# Editing a nanobody against flavodoxin

The target is a flavodoxin from Gammaproteobacteria, a small protein that carries electrons on a flavin cofactor. The site spans a series of loops rich in aromatic residues and the neighbouring C-terminal helix.

Target sequence: MSKEVGLFYGSTTGNTESCAELIATHVGPERVDLHELATDGLAGLGNYNYLILGIPTWDYGELQEDWSDVWAELDEVDLNGVRCALFGLGDQVGYGEWFVDAMGALHDKLVSRGALMCGYWPIYGYNFEASRALNESEDYFVGLVLDEDCQSELTADRIAQWVPQVMTAFEL

Starting nanobody (VHH): QLQLVESGGGLVQAGGSLRLSCTASGSTFNMGWFRQGPGKEREFVAYILGLVTLTYYADSVKGRFTISRDNAKNTLYLQMNSLKSEDTAVYYCAADNAPEDYKPVWGKGTRVTVSS

Predicted starting complex, target first:
Amino acid sequence: MSKEVGLFYGSTTGNTESCAELIATHVGPERVDLHELATDGLAGLGNYNYLILGIPTWDYGELQEDWSDVWAELDEVDLNGVRCALFGLGDQVGYGEWFVDAMGALHDKLVSRGALMCGYWPIYGYNFEASRALNESEDYFVGLVLDEDCQSELTADRIAQWVPQVMTAFEL
Amino acid sequence: QLQLVESGGGLVQAGGSLRLSCTASGSTFNMGWFRQGPGKEREFVAYILGLVTLTYYADSVKGRFTISRDNAKNTLYLQMNSLKSEDTAVYYCAADNAPEDYKPVWGKGTRVTVSS
Repeated sequence: MSKEVGLFYGSTTGNTESCAELIATHVGPERVDLHELATDGLAGLGNYNYLILGIPTWDYGELQEDWSDVWAELDEVDLNGVRCALFGLGDQVGYGEWFVDAMGALHDKLVSRGALMCGYWPIYGYNFEASRALNESEDYFVGLVLDEDCQSELTADRIAQWVPQVMTAFEL
Repeated sequence: QLQLVESGGGLVQAGGSLRLSCTASGSTFNMGWFRQGPGKEREFVAYILGLVTLTYYADSVKGRFTISRDNAKNTLYLQMNSLKSEDTAVYYCAADNAPEDYKPVWGKGTRVTVSS
């Protein structure tokens, strides 16, 4: 029987997996199912009315490999009535012109499938050049932004403040 | 609907101190201070994320300004020390209250004038 929240993530170096595990701890292990795309793909995605999705950005704004592998499959998913929140990993110093761009792409994909997006996160505390993951006003990222290359000491606190806001937006 | 009321502005001599307050009519998640000087665009001053002290400052105010909040009173503070003439501005409080719309709510502002 599926738990309340499905957390789906793609991870290459393990940083996104570690963040996903910490997020799940804050949600409550009894409330969330963890799904690694490399193992499950999108299997079971339709079992949830609440999704948390994690994606790191690679190179010049590119999708992480596991997400790229399922990208076309997302066009067959119906997310009407599903509340979704995103977290994205990026490197604001090394790739500041494409900062968390993959999260922006995933956001737009989910919106195109009818998702209700939650968990936007203010831009303050980051130093980046450009991002495709900004909302219309550019005061918010369209999800939680984590930087394990430049600001790893902030990750635990960022997750701790974000998860309650997400759970409130999910009405859980 | 969320409403924000700033207070504490006034005239102060350079090198002096001033404390601004912003009271919210309801619960908020993230809050911050912005300012608009004469003939300038509104700029970021300081921000506090969530209920724990994740705080961020513009470079121009680091070490001189301190942001804090009292969640029991729904009140945000800005302690401004070592004030300079370039700190002269209207100071605005901003806040949001998830899961509401992701547009900041703004106060009407409070004027700070730093005289030499």

Nothing here is measured in a lab: the structures are predicted, and each effect is judged by how the model rates the interface. Residues are numbered sequentially along each chain, not by an antibody scheme.

The target's loops present W121, P122, Y124 and Y140, while its helix presents Q161, Q165 and T168. Each design is compared with the parent, meaning the best design so far, and every edit is in the binder.

## Around the target's P122 and the end of its helix

What does N30V do, putting a branched hydrocarbon in place of an amide?

Result: The design scores below the parent. V30 rests against the target's P122 as N30 does, but the binder's neighbouring F29 loses contact with target T168. Asparagine may help this binder loop keep a suitable shape.

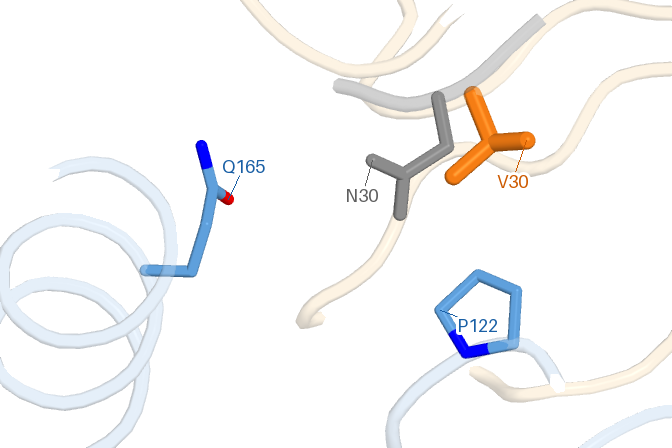
N30V beside target P122 and Q165, with the old side chain in gray, the new one in orange and target residues in blue. Throughout, dashed lines are the polar contacts of just the one model drawn; the text counts only contacts that most of the models share.

How does the binder fare with P99V?

Result: The edit is predicted to be advantageous and is carried forward. P99 lies against target T168 and A169, whereas V99 only grazes A169, and binder A98 now reaches target Q165. Since valine itself touches less, the benefit may come from releasing proline's constraint on the backbone.

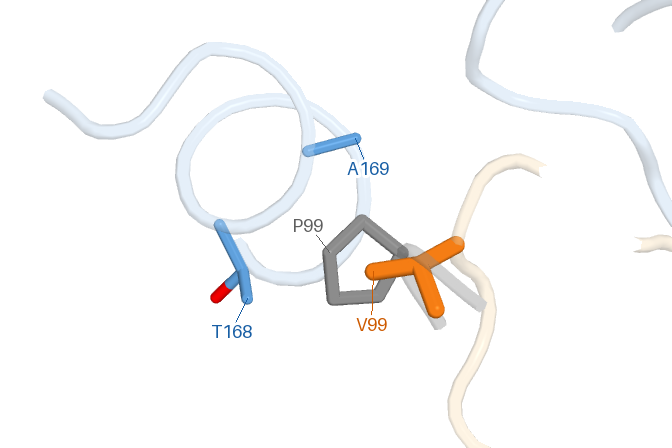
P99V with target T168 and A169.

What happens when L49K introduces a positive charge?

Result: The design ranks lower. K49 keeps leucine's contacts with target W121 and P122, adds Y124, and hydrogen-bonds to the backbone of P122 and Y124. The cost of partly burying a charge among these rings probably outweighs the new bonds.

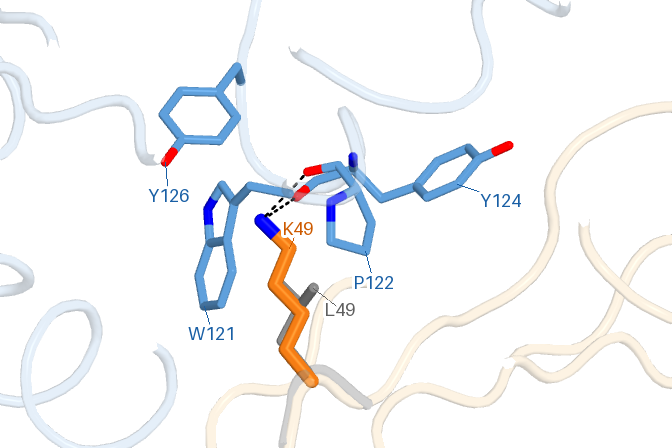
L49K with target W121, P122, Y124 and Y126.

What comes of Y47M, which exchanges a ring for a flexible chain?

Result: The edit is predicted to be tolerated, and the parent stays. Y47 touches target P122 and Y124, while M47 keeps only Y124. Elsewhere, binder V52 gains target Q161 and binder A98 loses target Q165. Nonpolar contact with Y124 may be enough here.

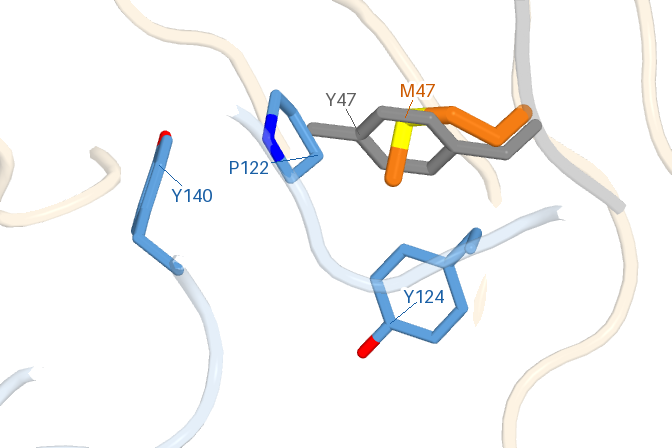
Y47M near target P122, Y124 and Y140.

## The binder's CDR3 loop

How does D96Y, an acid replaced by a large aromatic, affect the design?

Result: It brings a large predicted loss. D96 sits against target Y140 and hydrogen-bonds to it, while Y96 still touches Y140 but bonds to target D139. The pose shifts: binder N30 and Y47 now bond to Y140, and contacts with target P122, D157 and Q161 are lost. The small acid seems to help set the binder's overall position.

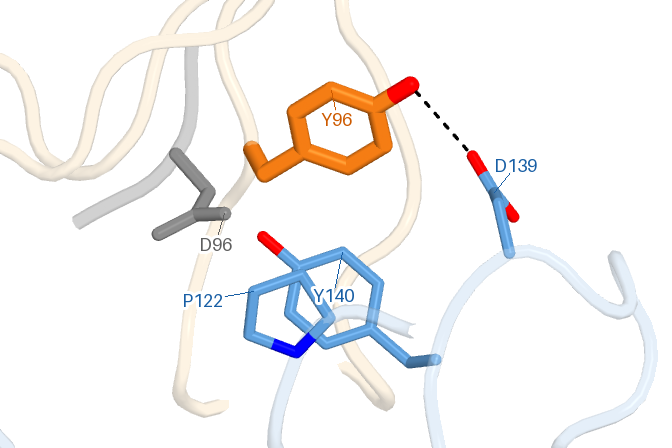
D96Y with target P122, D139 and Y140.

What does the extra bulk of A98L do?

Result: The design ranks about level with the parent and is not kept. A98 touches target Q165, whereas L98 touches T168. Binder Y102 gains contacts with target G119 and Y120 but loses its bond to N135, and binder F34 leaves target Y124. These exchanges appear to cancel.

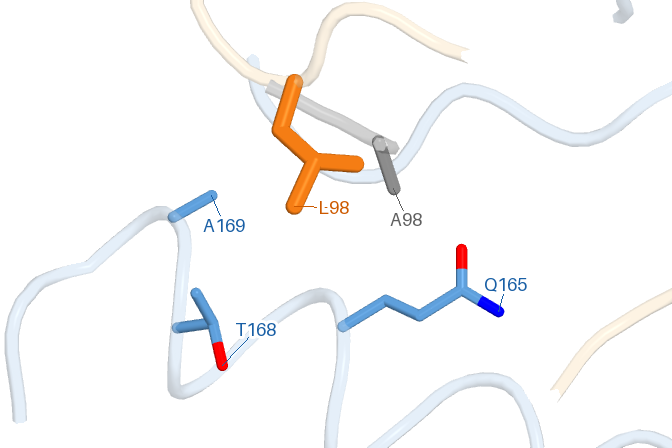
A98L beside target Q165, T168 and A169.

What follows when E100I removes a negative charge?

Result: The prediction is essentially unchanged, so the parent stands. E100 has no stable partner on the target, and I100 only brushes target R83, M117 and C118. The position probably lies too near the rim to matter much.

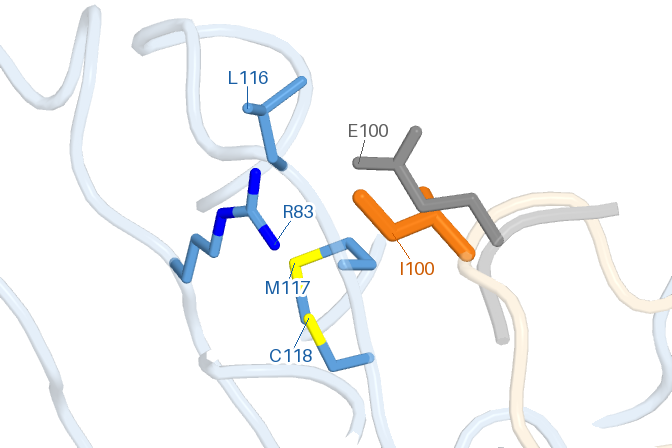
E100I near target R83, L116, M117 and C118.

How does a compact nonpolar side chain fare in D96I?

Result: The design scores far below the parent. I96 lies against target P122, Y124 and Y140, and its backbone bonds to Y140, but aspartate's carboxylate is gone. Binder N30 loses target P122 and a hydrogen bond to Q165, and binder F29 loses target T168. Added nonpolar contact seems a poor substitute for the acid's pairing with Y140.

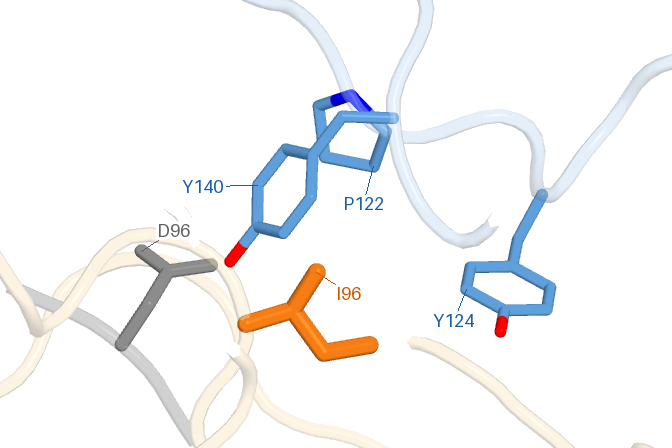
D96I with target P122, Y124 and Y140, the old binder laid onto the new pose.

What is the effect of V99N, which puts a polar amide in the loop?

Result: By the model, this design is less likely to bind. Valine's light touch on target A169 disappears, N99 finds no lasting partner, and binder A98 loses target Q165. Simply lacking proline is apparently insufficient, and valine's branched, nonpolar shape may help arrange the loop.

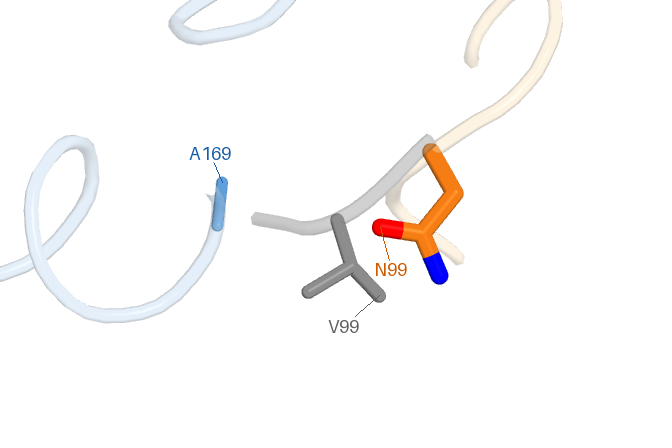
V99N beside target A169.

## The target's helix and neighbouring W121

What happens when L54V shortens a side chain by one carbon?

Result: The edit is predicted to be severely damaging. In the parent, L54 spans target W121, D157, R158 and Q161, while V54 reaches only D157. Binder V52 gains contact with Q161 without making up the difference. Leucine's length appears necessary to bridge the target's loop and helix.

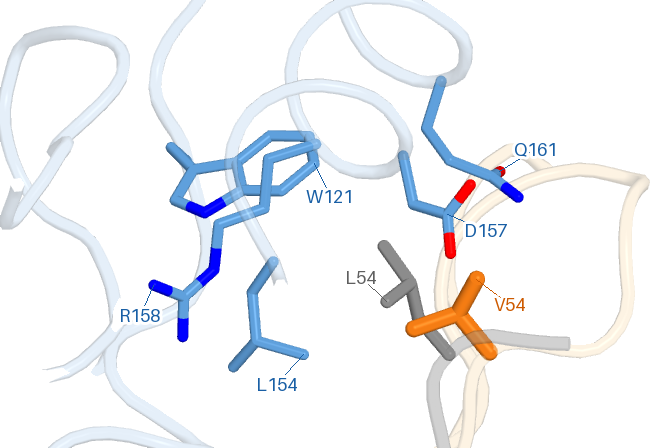
L54V with target W121, L154, D157, R158 and Q161.

How does the long, charged side chain of L49R fare?

Result: The design ranks far lower. L49 lies against target W121 and P122, but the model cannot place the arginine variant with confidence, so its contacts cannot be interpreted. Together with L49K, this suggests that the patch disfavors positive charge.

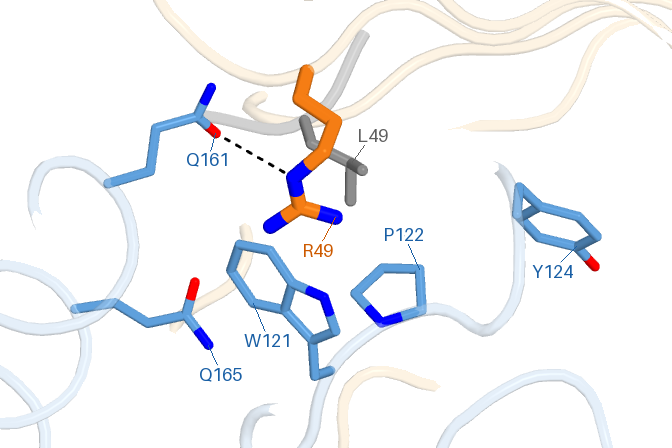
L49R with target W121, P122, Y124, Q161 and Q165.

What does one added hydroxyl do in F29Y?

Result: It gives a predicted loss. F29 covers target Q165 and T168, while Y29 keeps only Q165. Hydrogen bonds from binder N30 to target Q165 and from the binder's L51 backbone to target Q161 vanish, although binder Y56 gains one to target R158. Accommodating the more polar ring may disturb the fit along the helix.

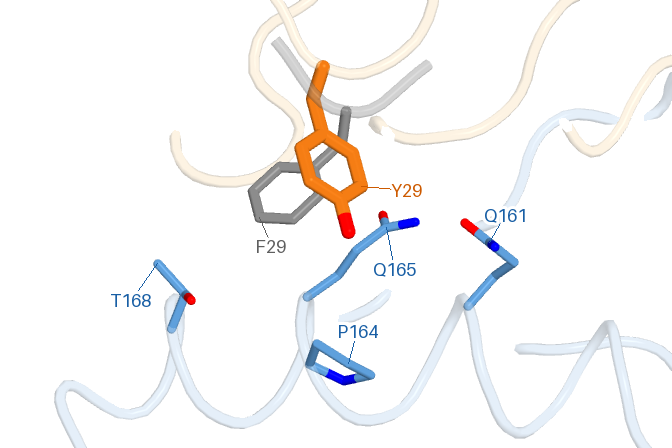
F29Y beside target Q161, P164, Q165 and T168.

## The target's aromatic loops and Q161

What comes of replacing tyrosine with methionine in Y102M?

Result: The design scores below the parent. M102 retains contact with target Y120 and the backbone bond to N135, but gives up the contact with Y140 and the hydrogen bond to G119's backbone. Tyrosine probably suits this spot because it offers both a broad ring and a hydroxyl.

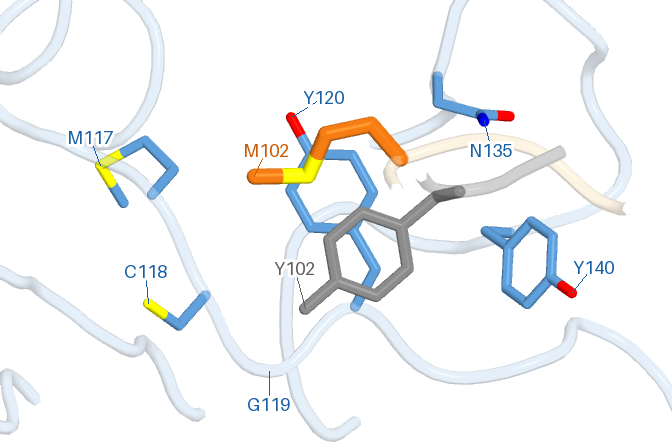
Y102M with target G119, Y120, N135 and Y140.

How does the design respond to the polar ring of L51H?

Result: The edit is predicted to be tolerated but is not carried forward. Both residues bond to target Q161 through their backbone, which may explain why the side chain matters little. Binder V52 also gains contact and a backbone bond with Q161, without evident benefit.

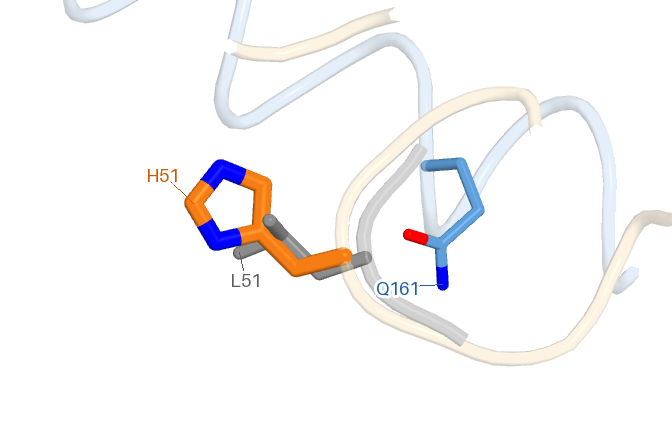
L51H beside target Q161.

What happens when L49F introduces an aromatic ring?

Result: The design ranks higher and becomes the parent, now carrying P99V and L49F. F49 keeps leucine's contacts with target W121 and P122 and extends to Y124, while binder V52 meets target Q161. Lysine reaches the same three residues with a predicted loss, so the gain likely comes from covering them with an uncharged, nonpolar surface.

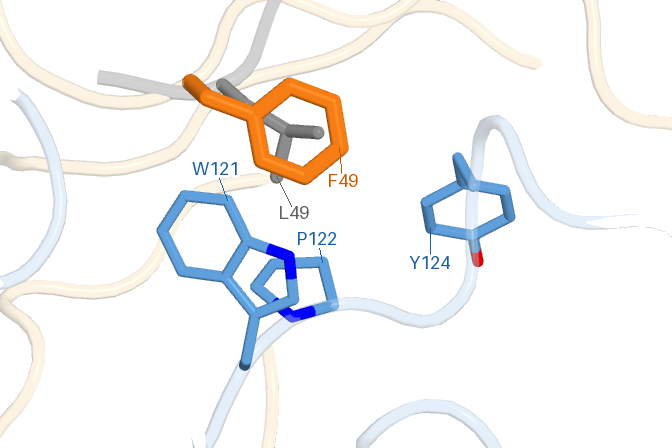
L49F with target W121, P122 and Y124.

## The binder's CDR1 and CDR3 loops

What does a smaller, more polar ring do in F29H?

Result: The edit is predicted to be damaging. In this parent, F29 lies across target P164, Q165 and T168, and H29 no longer reaches P164. Taken with F29Y, this suggests that the helix surface prefers a wholly nonpolar ring.

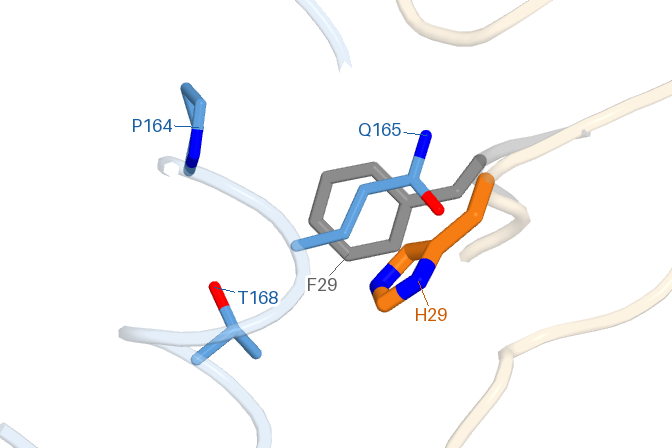
F29H beside target P164, Q165 and T168.

How does E100M fare, with a neutral chain of similar length?

Result: It scores about the same as the parent, which stays. Neither glutamate nor methionine holds a lasting contact with the target. As with isoleucine, the charge at this position seems to count for little.

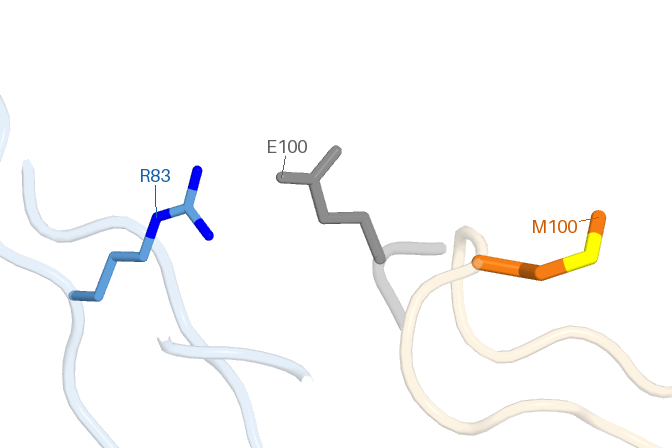
E100M near target R83.

What follows from D96L, which roughly keeps aspartate's shape without its charge?

Result: The design is far less likely to bind, by the model. L96 leaves target Y140 for P122 and Y124, and the backbone of binder N97 bonds to Y140 instead. Binder N30 switches its hydrogen bond from target Q165 to Q161, while binder F29 and F49 lose target T168 and P122, respectively. All three replacements at 96 rearrange other contacts, suggesting that the small acid holds the interface in register.

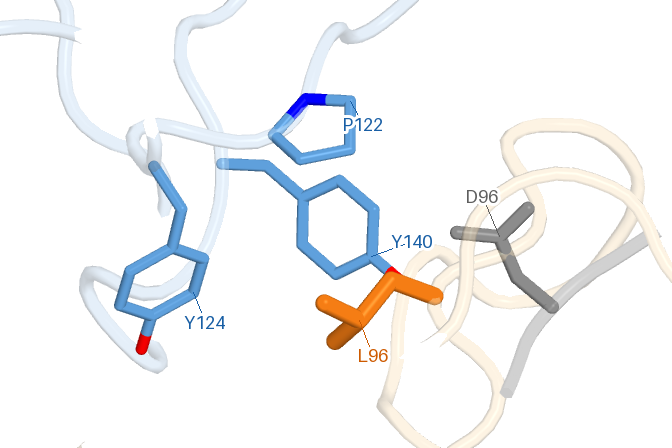
D96L with target P122, Y124 and Y140, the old binder laid onto the new pose.

## The whole interface

The best design carries P99V and L49F. It ranks far higher than the starting nanobody, and its interface is predicted with confidence.

Final sequence: QLQLVESGGGLVQAGGSLRLSCTASGSTFNMGWFRQGPGKEREFVAYIFGLVTLTYYADSVKGRFTISRDNAKNTLYLQMNSLKSEDTAVYYCAADNAVEDYKPVWGKGTRVTVSS

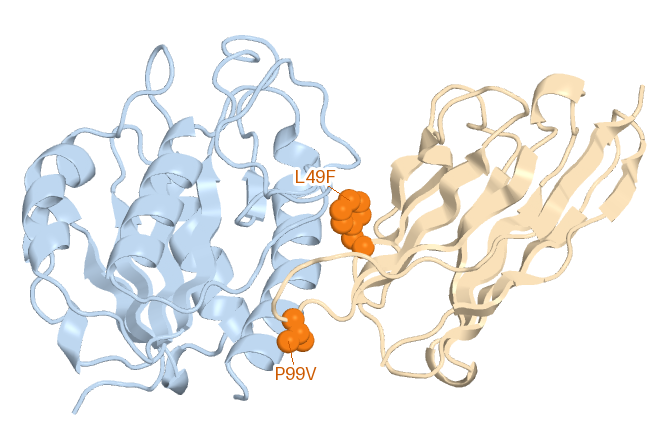
The final complex, with the target in pale blue, the binder in pale orange and the side chains that differ from the start as orange spheres.

What does this target want from a binder?

The predictions favor nonpolar side chains of the appropriate reach at three binder positions: phenylalanine at 49 over target W121, P122 and Y124, leucine at 54 between target W121 and the helix, and phenylalanine at 29 along target P164, Q165 and T168. They also favor specific polar partners: aspartate at 96 for target Y140, tyrosine at 102 for the backbone of target G119, and asparagine over valine at 30, beside target Q165.

At binder position 99, valine ranks above proline and asparagine, perhaps through loop shape. Binder positions 47, 51, 98 and 100 tolerate the edits tried.

The predictions argue against positive charge at 49, a shorter chain at 54, more polar rings at 29, and nonpolar or aromatic replacements at 96. Extra contacts alone do not bring a predicted gain: their chemistry has to suit the surface they cover.